The target is a CRISPR-associated protein, or possibly a single domain of one.

Target sequence: MNRMILIFSHILTDIQIQDAKANLGVDEFIYLPKDLQEKWSLIPPDEKDITSITGEIKEWLEEVATRKDYILVQGDYGATYALVNFCRSRGFKAIYSTTSRRAREVKGEDGKIEITRVFEHVRYRDYY

Starting antibody Fv, with each chain numbered sequentially: VH: QVHLQQSGAELLRPGTSVKMSCKASGYKFTGYDVGWTKQRPGHGLEWIGDIVPVKGRANYNEKFKGKATLTADKSSSTAYMQFSSLTSEDSAIYYCARGNINVISADYNHYWGQGTSVTVSS VL: DIILTQDELSNPVTSGESVSISCRSSKSYDRGSGGGSLNWFLQRPGQSPQLLIYLADKRASGVSDRFSGSGSGTDFTLEISRVKAEDVGVYYCQQERGTTLTFGGGTKLEIK

Folding the sequences together gives this model.
């Protein structure tokens, strides 16, 4: 049974969980510890240097990850780039969730159908 | 089976400190955070803080910064909470619990210790 | 800081009835944002708390389907169908947000 470690700003949707289970054989999902999760989710846009934040996350990954694990990495562009390069250098399997834009019909309280736009998970894809 | 065994009841004088323990078994201690919660008689639950045993990182409720110190010993699978400068307001039951949203599986749940009763008498 | 407000139930509940317990947060819970959860706990008399619901609407392992959670943003509800004697106790909501956790004041359920 496989694990997915999430360097990710969101809780996985049911579709993302189902795909990981069915197509990647994942049965355990490991998010960042609370303090690192907050730092990853809230990287300040006015901060010039984020190496302390990415460094802490790299140290955590060294402690908990194995080369058998899938590492989902999505967030701030610069932080993502740094973490994907780190994963590559350690032989970790870095992946991301692809999405497509879909129109959804939602029944309102008055029974009327409304159209909304959502981004829905399609698959997990390797970083190269 | 996941089990959290807390240390026994404490009767203490104001101005002293106490260190209570929470021994974990039945799971990988370093894989989960340990949280601490206060419950005074007749009151609700109040979060004190939690500790990440892998790195020894602690997060505190602001009300308890400087009051509570959370530590963990990976070799004995034991989490500790120390309270300083005790007052009668610290008389409560203190729970440890394993449970955090950062590890989710089909059997996700929280597991609580039985509680440690602390009585501070003047 | 986050404040969670829970209303009191006005009267004891008749066994077999359904009951709704409310929780309102001073700070929005966004399930899509990282690291957060809206939890519900039951504390039976003399016992440690027990998790019922996490992520606002997901039942913890082993929890009866008589319990269901709902809500988004700042308003959340725990529904208990076919209330039984074993459901007596105090129900707490809790919000995990970033590194901060806050409990609601609790809602006592009694059966007449």

The structures and effects described here come from a structure prediction model, and real binding may differ.

The first variant, H:N102→I/L:G35→T, ranks far worse than the starting design (H: and L: mark the antibody's heavy and light chains, and residues without a prefix are the target's). H:N102, in CDR-H3, lies against Y31 and hydrogen-bonds to its backbone, with one bond running main chain to main chain. L:G35, in CDR-L1, only grazes I11 and Q37. The variant cannot be placed reliably on the target, so there are no new contacts to read. Both incoming residues are β-branched and could restrict their loops, but either might be responsible.

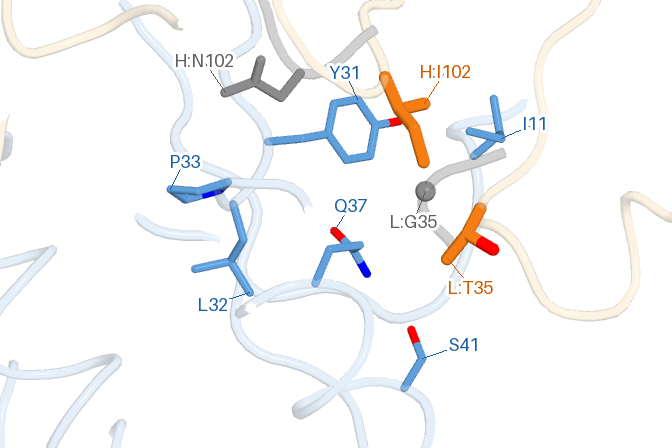
H:N102→I/L:G35→T near target I11, Y31 and Q37, with old side chains in gray, new ones in orange and target residues in blue. Throughout, dashed lines are the polar contacts of just the one model drawn; the description keeps to bonds found in a majority of the models.

With H:K55→N, computed binding goes down sharply. This CDR-H2 lysine forms a salt bridge with E59, on a helix that also presents E56 and E63. Asparagine is shorter and neutral, and the model finds no dependable binding mode with it. Since the swap comes alone, the loss belongs to this position, and the likely reading is that the acidic helix needs a long, positively charged partner.

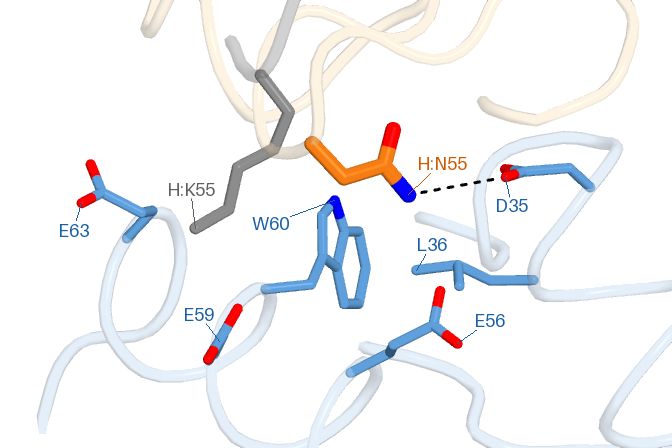
H:K55→N, with target E56, E59, W60 and E63 nearby.

H:R57→N/H:N102→S scores far below the starting design. H:R57, also in CDR-H2, pairs with D35, a salt bridge that asparagine cannot make. Serine at H:102 could still offer its main chain to Y31, but has less side chain to rest against it. The complex becomes too uncertain to show what survives, and the two effects cannot be separated.

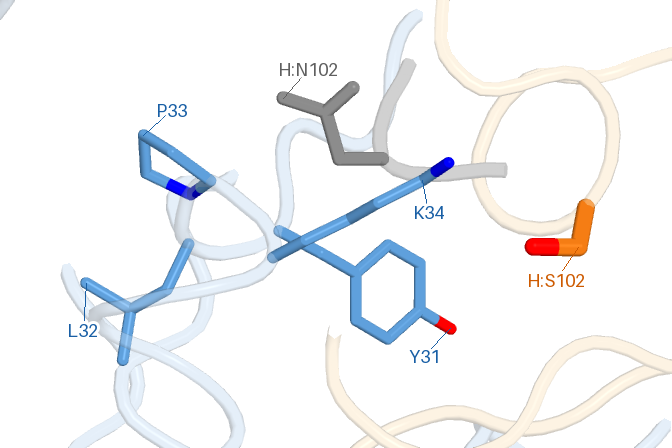
H:N102→S beside target Y31, L32, P33 and K34, with the variant laid onto the earlier design's pose.

H:D33→V/H:S105→I is a much poorer predicted binder. The original residues are both marginal, with H:D33 in CDR-H1 just reaching K34 and H:S105 in CDR-H3 just reaching D27. Those light contacts hardly explain why the model loses track of the interface. One possibility is that greasy side chains are unwelcome beside these charged target residues.

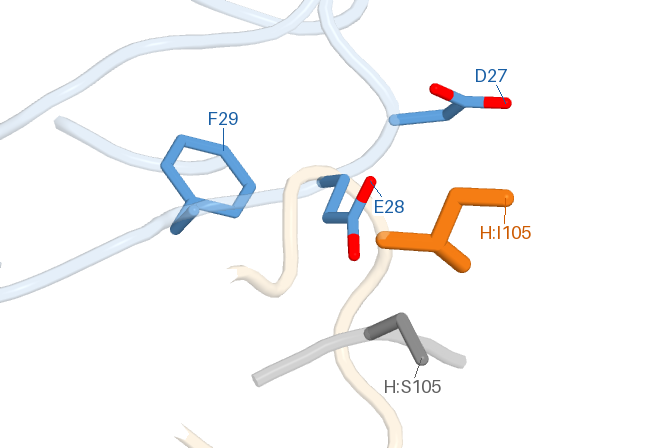
H:S105→I next to target D27, E28 and F29, with the variant superposed on the earlier design's pose.

The pair H:D50→K/H:R57→K comes out far behind in the prediction. In the starting design, these CDR-H2 residues complement two neighbours on the target, H:D50 bridging to K34 and H:R57 to D35. Lysine at H:50 would face a like charge, which seems the more disruptive change. Lysine at H:57 keeps the charge but gives up arginine's broad hydrogen-bonding head, so it may contribute too. No trustworthy arrangement emerges to settle the question.

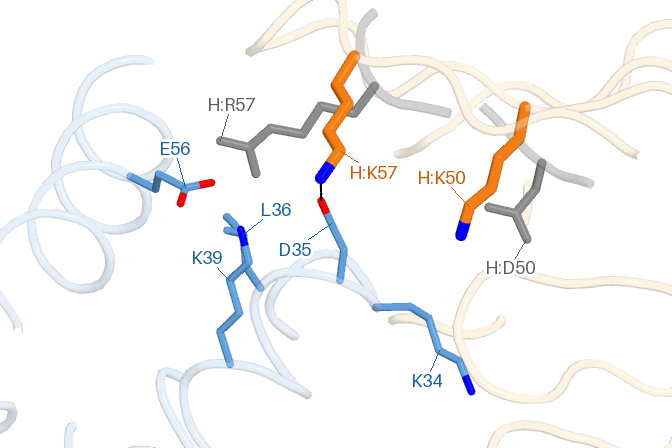
H:D50→K/H:R57→K, with target K34, D35, K39 and E56.

On the light chain, L:R31→I ranks worse than the starting design. The CDR-L1 arginine makes a salt bridge with D14, and with isoleucine in its place the docking is no longer well defined. A short hydrocarbon has nothing to offer a carboxylate, so losing the ion pair is a plausible cause, though a change in the loop's shape could also matter.

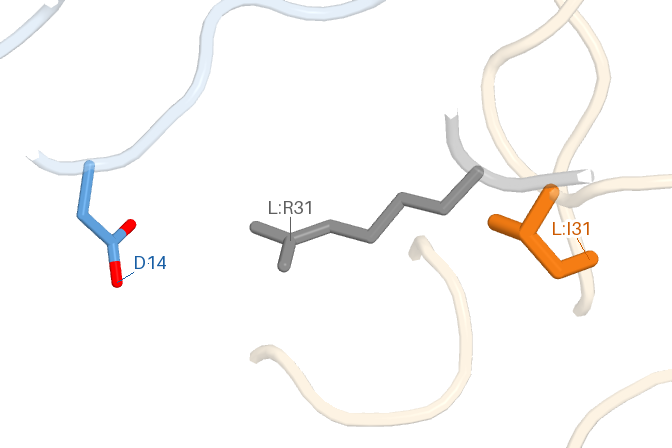
L:R31→I and target D14.

Computed binding goes down steeply for H:Y32→R/H:I104→R. H:Y32, in CDR-H1, only brushes E28, whereas H:I104 in CDR-H3 hydrogen-bonds through its main chain to the backbone of F29, on a target strand. Arginine could in principle keep that bond, yet the variant has no convincing placement. Isoleucine favors an extended backbone and suits the aromatic surroundings of F29 and Y31, so it may be what steadies the pairing, but the swap at H:32 cannot be ruled out.

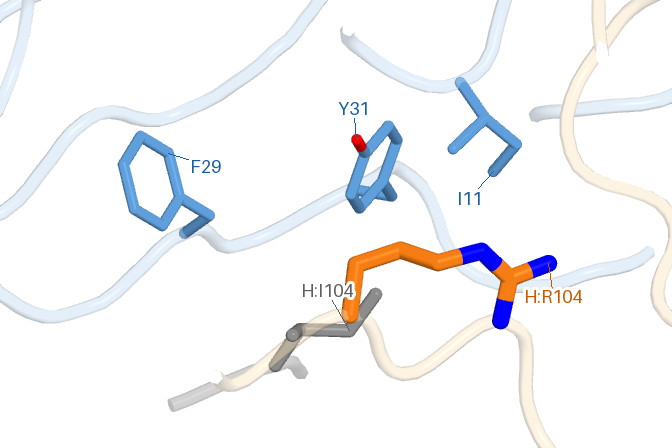
H:I104→R among target I11, F29 and Y31, with the variant overlaid on the earlier design's pose.

In CDR-L3, L:G98→V/L:L101→Y scores well below the starting design. Both original residues sit at the fringe of K34, and L:G98 also comes close to E38. With the larger replacements, the model cannot settle on a complex. The added bulk may crowd K34 or reshape the loop carrying L:T99, which rests on K34 and D35, but the old contacts are too slight to say.

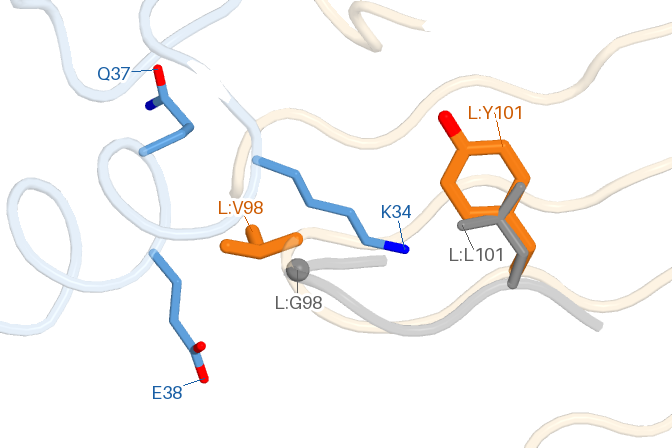
L:G98→V/L:L101→Y near target K34, Q37 and E38.

H:D50→Y/H:V54→K comes out behind in the prediction. Tyrosine removes the acid that pairs with K34. At H:54 in CDR-H2, valine leans on E63, and a lysine there might seem a natural partner for the glutamate. Whether they meet is unclear, because the predicted geometry is unreliable. Any benefit fails to offset the cost, which could come from the missing salt bridge or from placing a charge near W60.

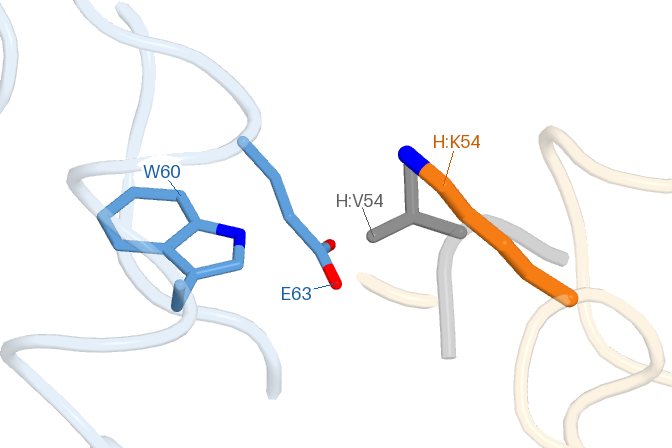
H:V54→K facing target W60 and E63.

H:K28→R/H:R57→S is a far poorer predicted binder, again without a well-determined interface. H:K28 in CDR-H1 has no consistent contact with the target, and its swap is conservative, while serine at H:57 abandons the salt bridge to D35. Asparagine, lysine and serine at H:57 have now each accompanied a large drop. That suggests arginine itself matters, although each came with a second swap.

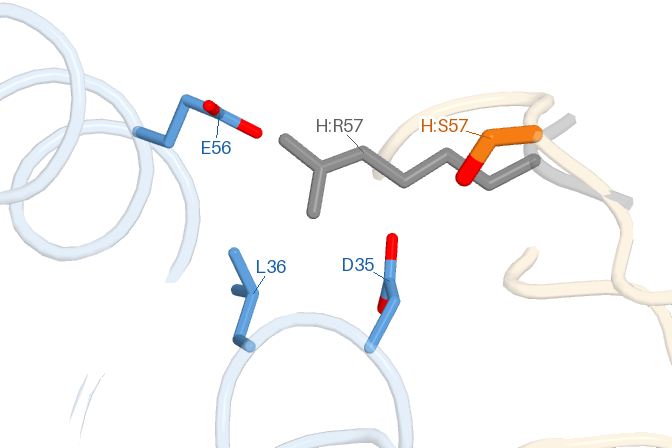
H:R57→S, with target D35, L36 and E56.

H:G31→L ranks better than the starting design and becomes the current lead. The glycine in CDR-H1 made no lasting contact, whereas leucine reaches I30 on the strand and V64 on the helix. H:V54 also picks up a contact with W60. H:N102 loses a hydrogen bond to the Y31 backbone, though their main-chain pairing remains. This single swap appears to cover a hydrophobic patch that was left unused, and that evidently outweighs the lost bond.

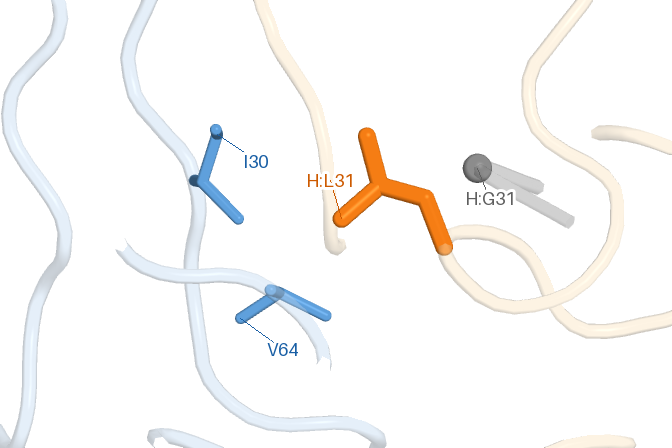
H:G31→L with target I30 and V64.

Against the current lead, H:D50→E/L:G32→P scores lower and is not kept. Glutamate preserves the salt bridge with K34, and L:E96 gains one to the same lysine. In CDR-L1, however, the backbone hydrogen bond from L:G32 to H10 disappears, and proline only skims S9 and H10. Proline lacks an amide hydrogen and stiffens the chain, which makes it the likelier culprit, though the longer acid is not tested alone. An extra salt bridge does not guarantee a better prediction.

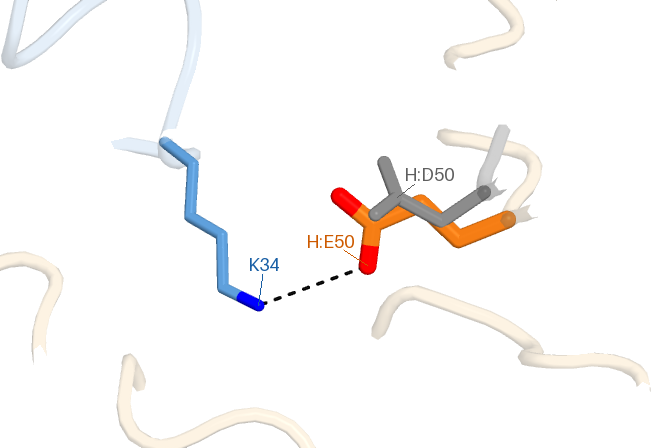
H:D50→E and target K34.

H:A106→L/L:G36→H also ranks worse than the current lead, which stays as it is. In CDR-H3, H:A106 hardly reached D27, while leucine lies against K21 and D27 and forms a main-chain hydrogen bond with D27. Elsewhere, H:Y32 gains a hydrogen bond to E28 and L:E96 settles against K34. In CDR-L1, histidine gives up the faint contact L:G36 had with I11. The interface looks richer on balance, so the contacts do not explain the decline.

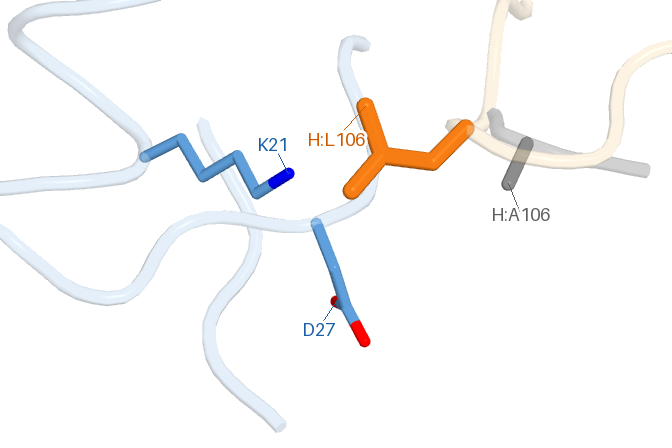
H:A106→L alongside target K21 and D27.

H:V54→F/H:N102→Q comes out ahead in the prediction and takes over as the current lead, with H:L31 retained. Valine touched W60 and E63, and phenylalanine keeps those contacts while extending to L36 and E59. Glutamine holds the main-chain bond to Y31 but no longer rests against that residue, and L:T99 loses touch with D35. The ring is the more obvious source of the gain, since it can cover nonpolar surface between two helices, and this would also fit the poorer showing of the variant with lysine here. Neither swap is isolated, however.

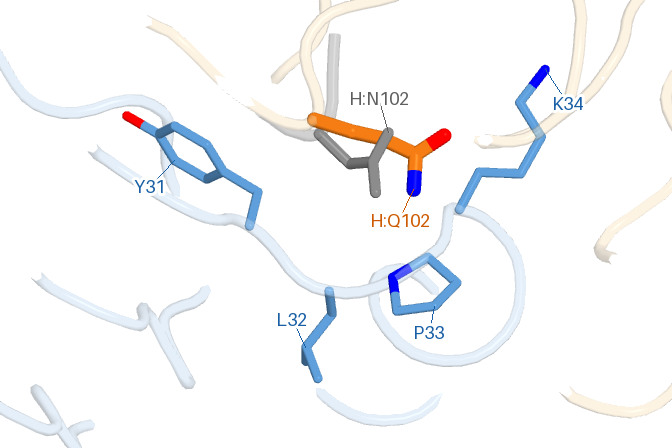
H:N102→Q beside target Y31, L32, P33 and K34.

With L:G36→Y/L:L38→F, computed binding goes up over the current lead, and both swaps are kept. Neither CDR-L1 residue does much directly: tyrosine grazes I11 as glycine did, and L:38 stays clear of the target. Elsewhere in the loop, L:G32 gains a main-chain hydrogen bond with I11, and L:G34 regains the one with S9 seen in the starting design. L:R31 lets go of I11, the L12 backbone and its salt bridge with D14. The aromatic residues may act indirectly, by favoring a loop shape that pairs with the target's backbone. The loss of the L:R31 bridge is tolerated here, so the earlier drop with isoleucine need not mean that this ion pair is essential.

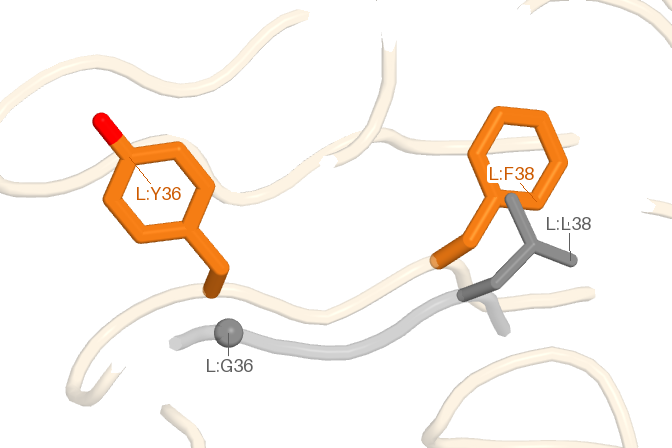
L:G36→Y/L:L38→F, with no target residue close enough to be drawn.

That variant is the best of the run. It carries H:G31→L/H:V54→F/H:N102→Q/L:G36→Y/L:L38→F, ranks far better than the starting design, and has a confidently predicted interface.

Final sequence: VH: QVHLQQSGAELLRPGTSVKMSCKASGYKFTLYDVGWTKQRPGHGLEWIGDIVPFKGRANYNEKFKGKATLTADKSSSTAYMQFSSLTSEDSAIYYCARGNIQVISADYNHYWGQGTSVTVSS VL: DIILTQDELSNPVTSGESVSISCRSSKSYDRGSGGYSFNWFLQRPGQSPQLLIYLADKRASGVSDRFSGSGSGTDFTLEISRVKAEDVGVYYCQQERGTTLTFGGGTKLEIK

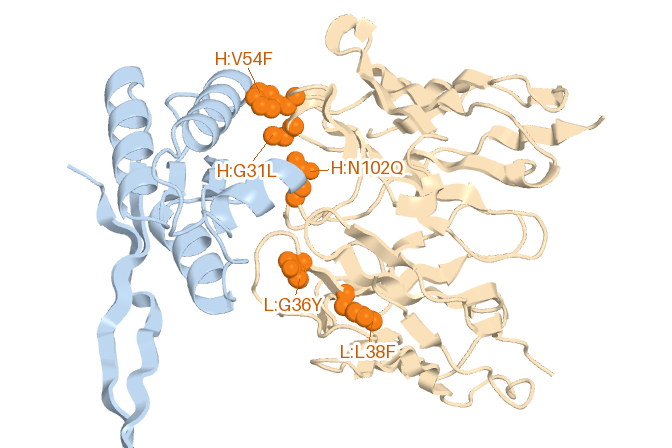
The whole final complex, with the target in pale blue, the binder in pale orange and the side chains that differ from the start as orange spheres.

The predictions favor a binder that covers this target's hydrophobic patch and matches the charges around it. The patch wants sizeable nonpolar side chains: leucine at H:31 against I30, W60 and V64, which is the one gain tied to a single swap, and probably an aromatic ring at H:54 against L36 and W60. Around it, the favored arrangement has lysine at H:55 for E59, arginine at H:57 for D35 and E56 despite the nearby K39, and an acid at H:50 for K34, supported by H:D33 and L:T99. H:T30 hydrogen-bonds to E63, and L:K58 supplies the positive charge for D14.

The rest of the modelled grip depends largely on the main chain. H:Q102 and H:I104 pair with the backbone of Y31 and F29, with H:V103 lying on E28 and I30, while L:G32 and L:G34 pair with I11 and S9. The predictions favor keeping those glycines and the hydrophobic CDR-H3 residues, with L:Y36 and L:F38 as a pair that may shape CDR-L1. They disfavor neutralizing H:K55 or putting isoleucine at L:31. On the weaker evidence of paired swaps, they also argue against replacing H:R57, removing the charge that faces K34, putting a charge at H:54 or H:104, adding bulk to CDR-L3 beside K34, or introducing proline where CDR-L1 meets the target's backbone.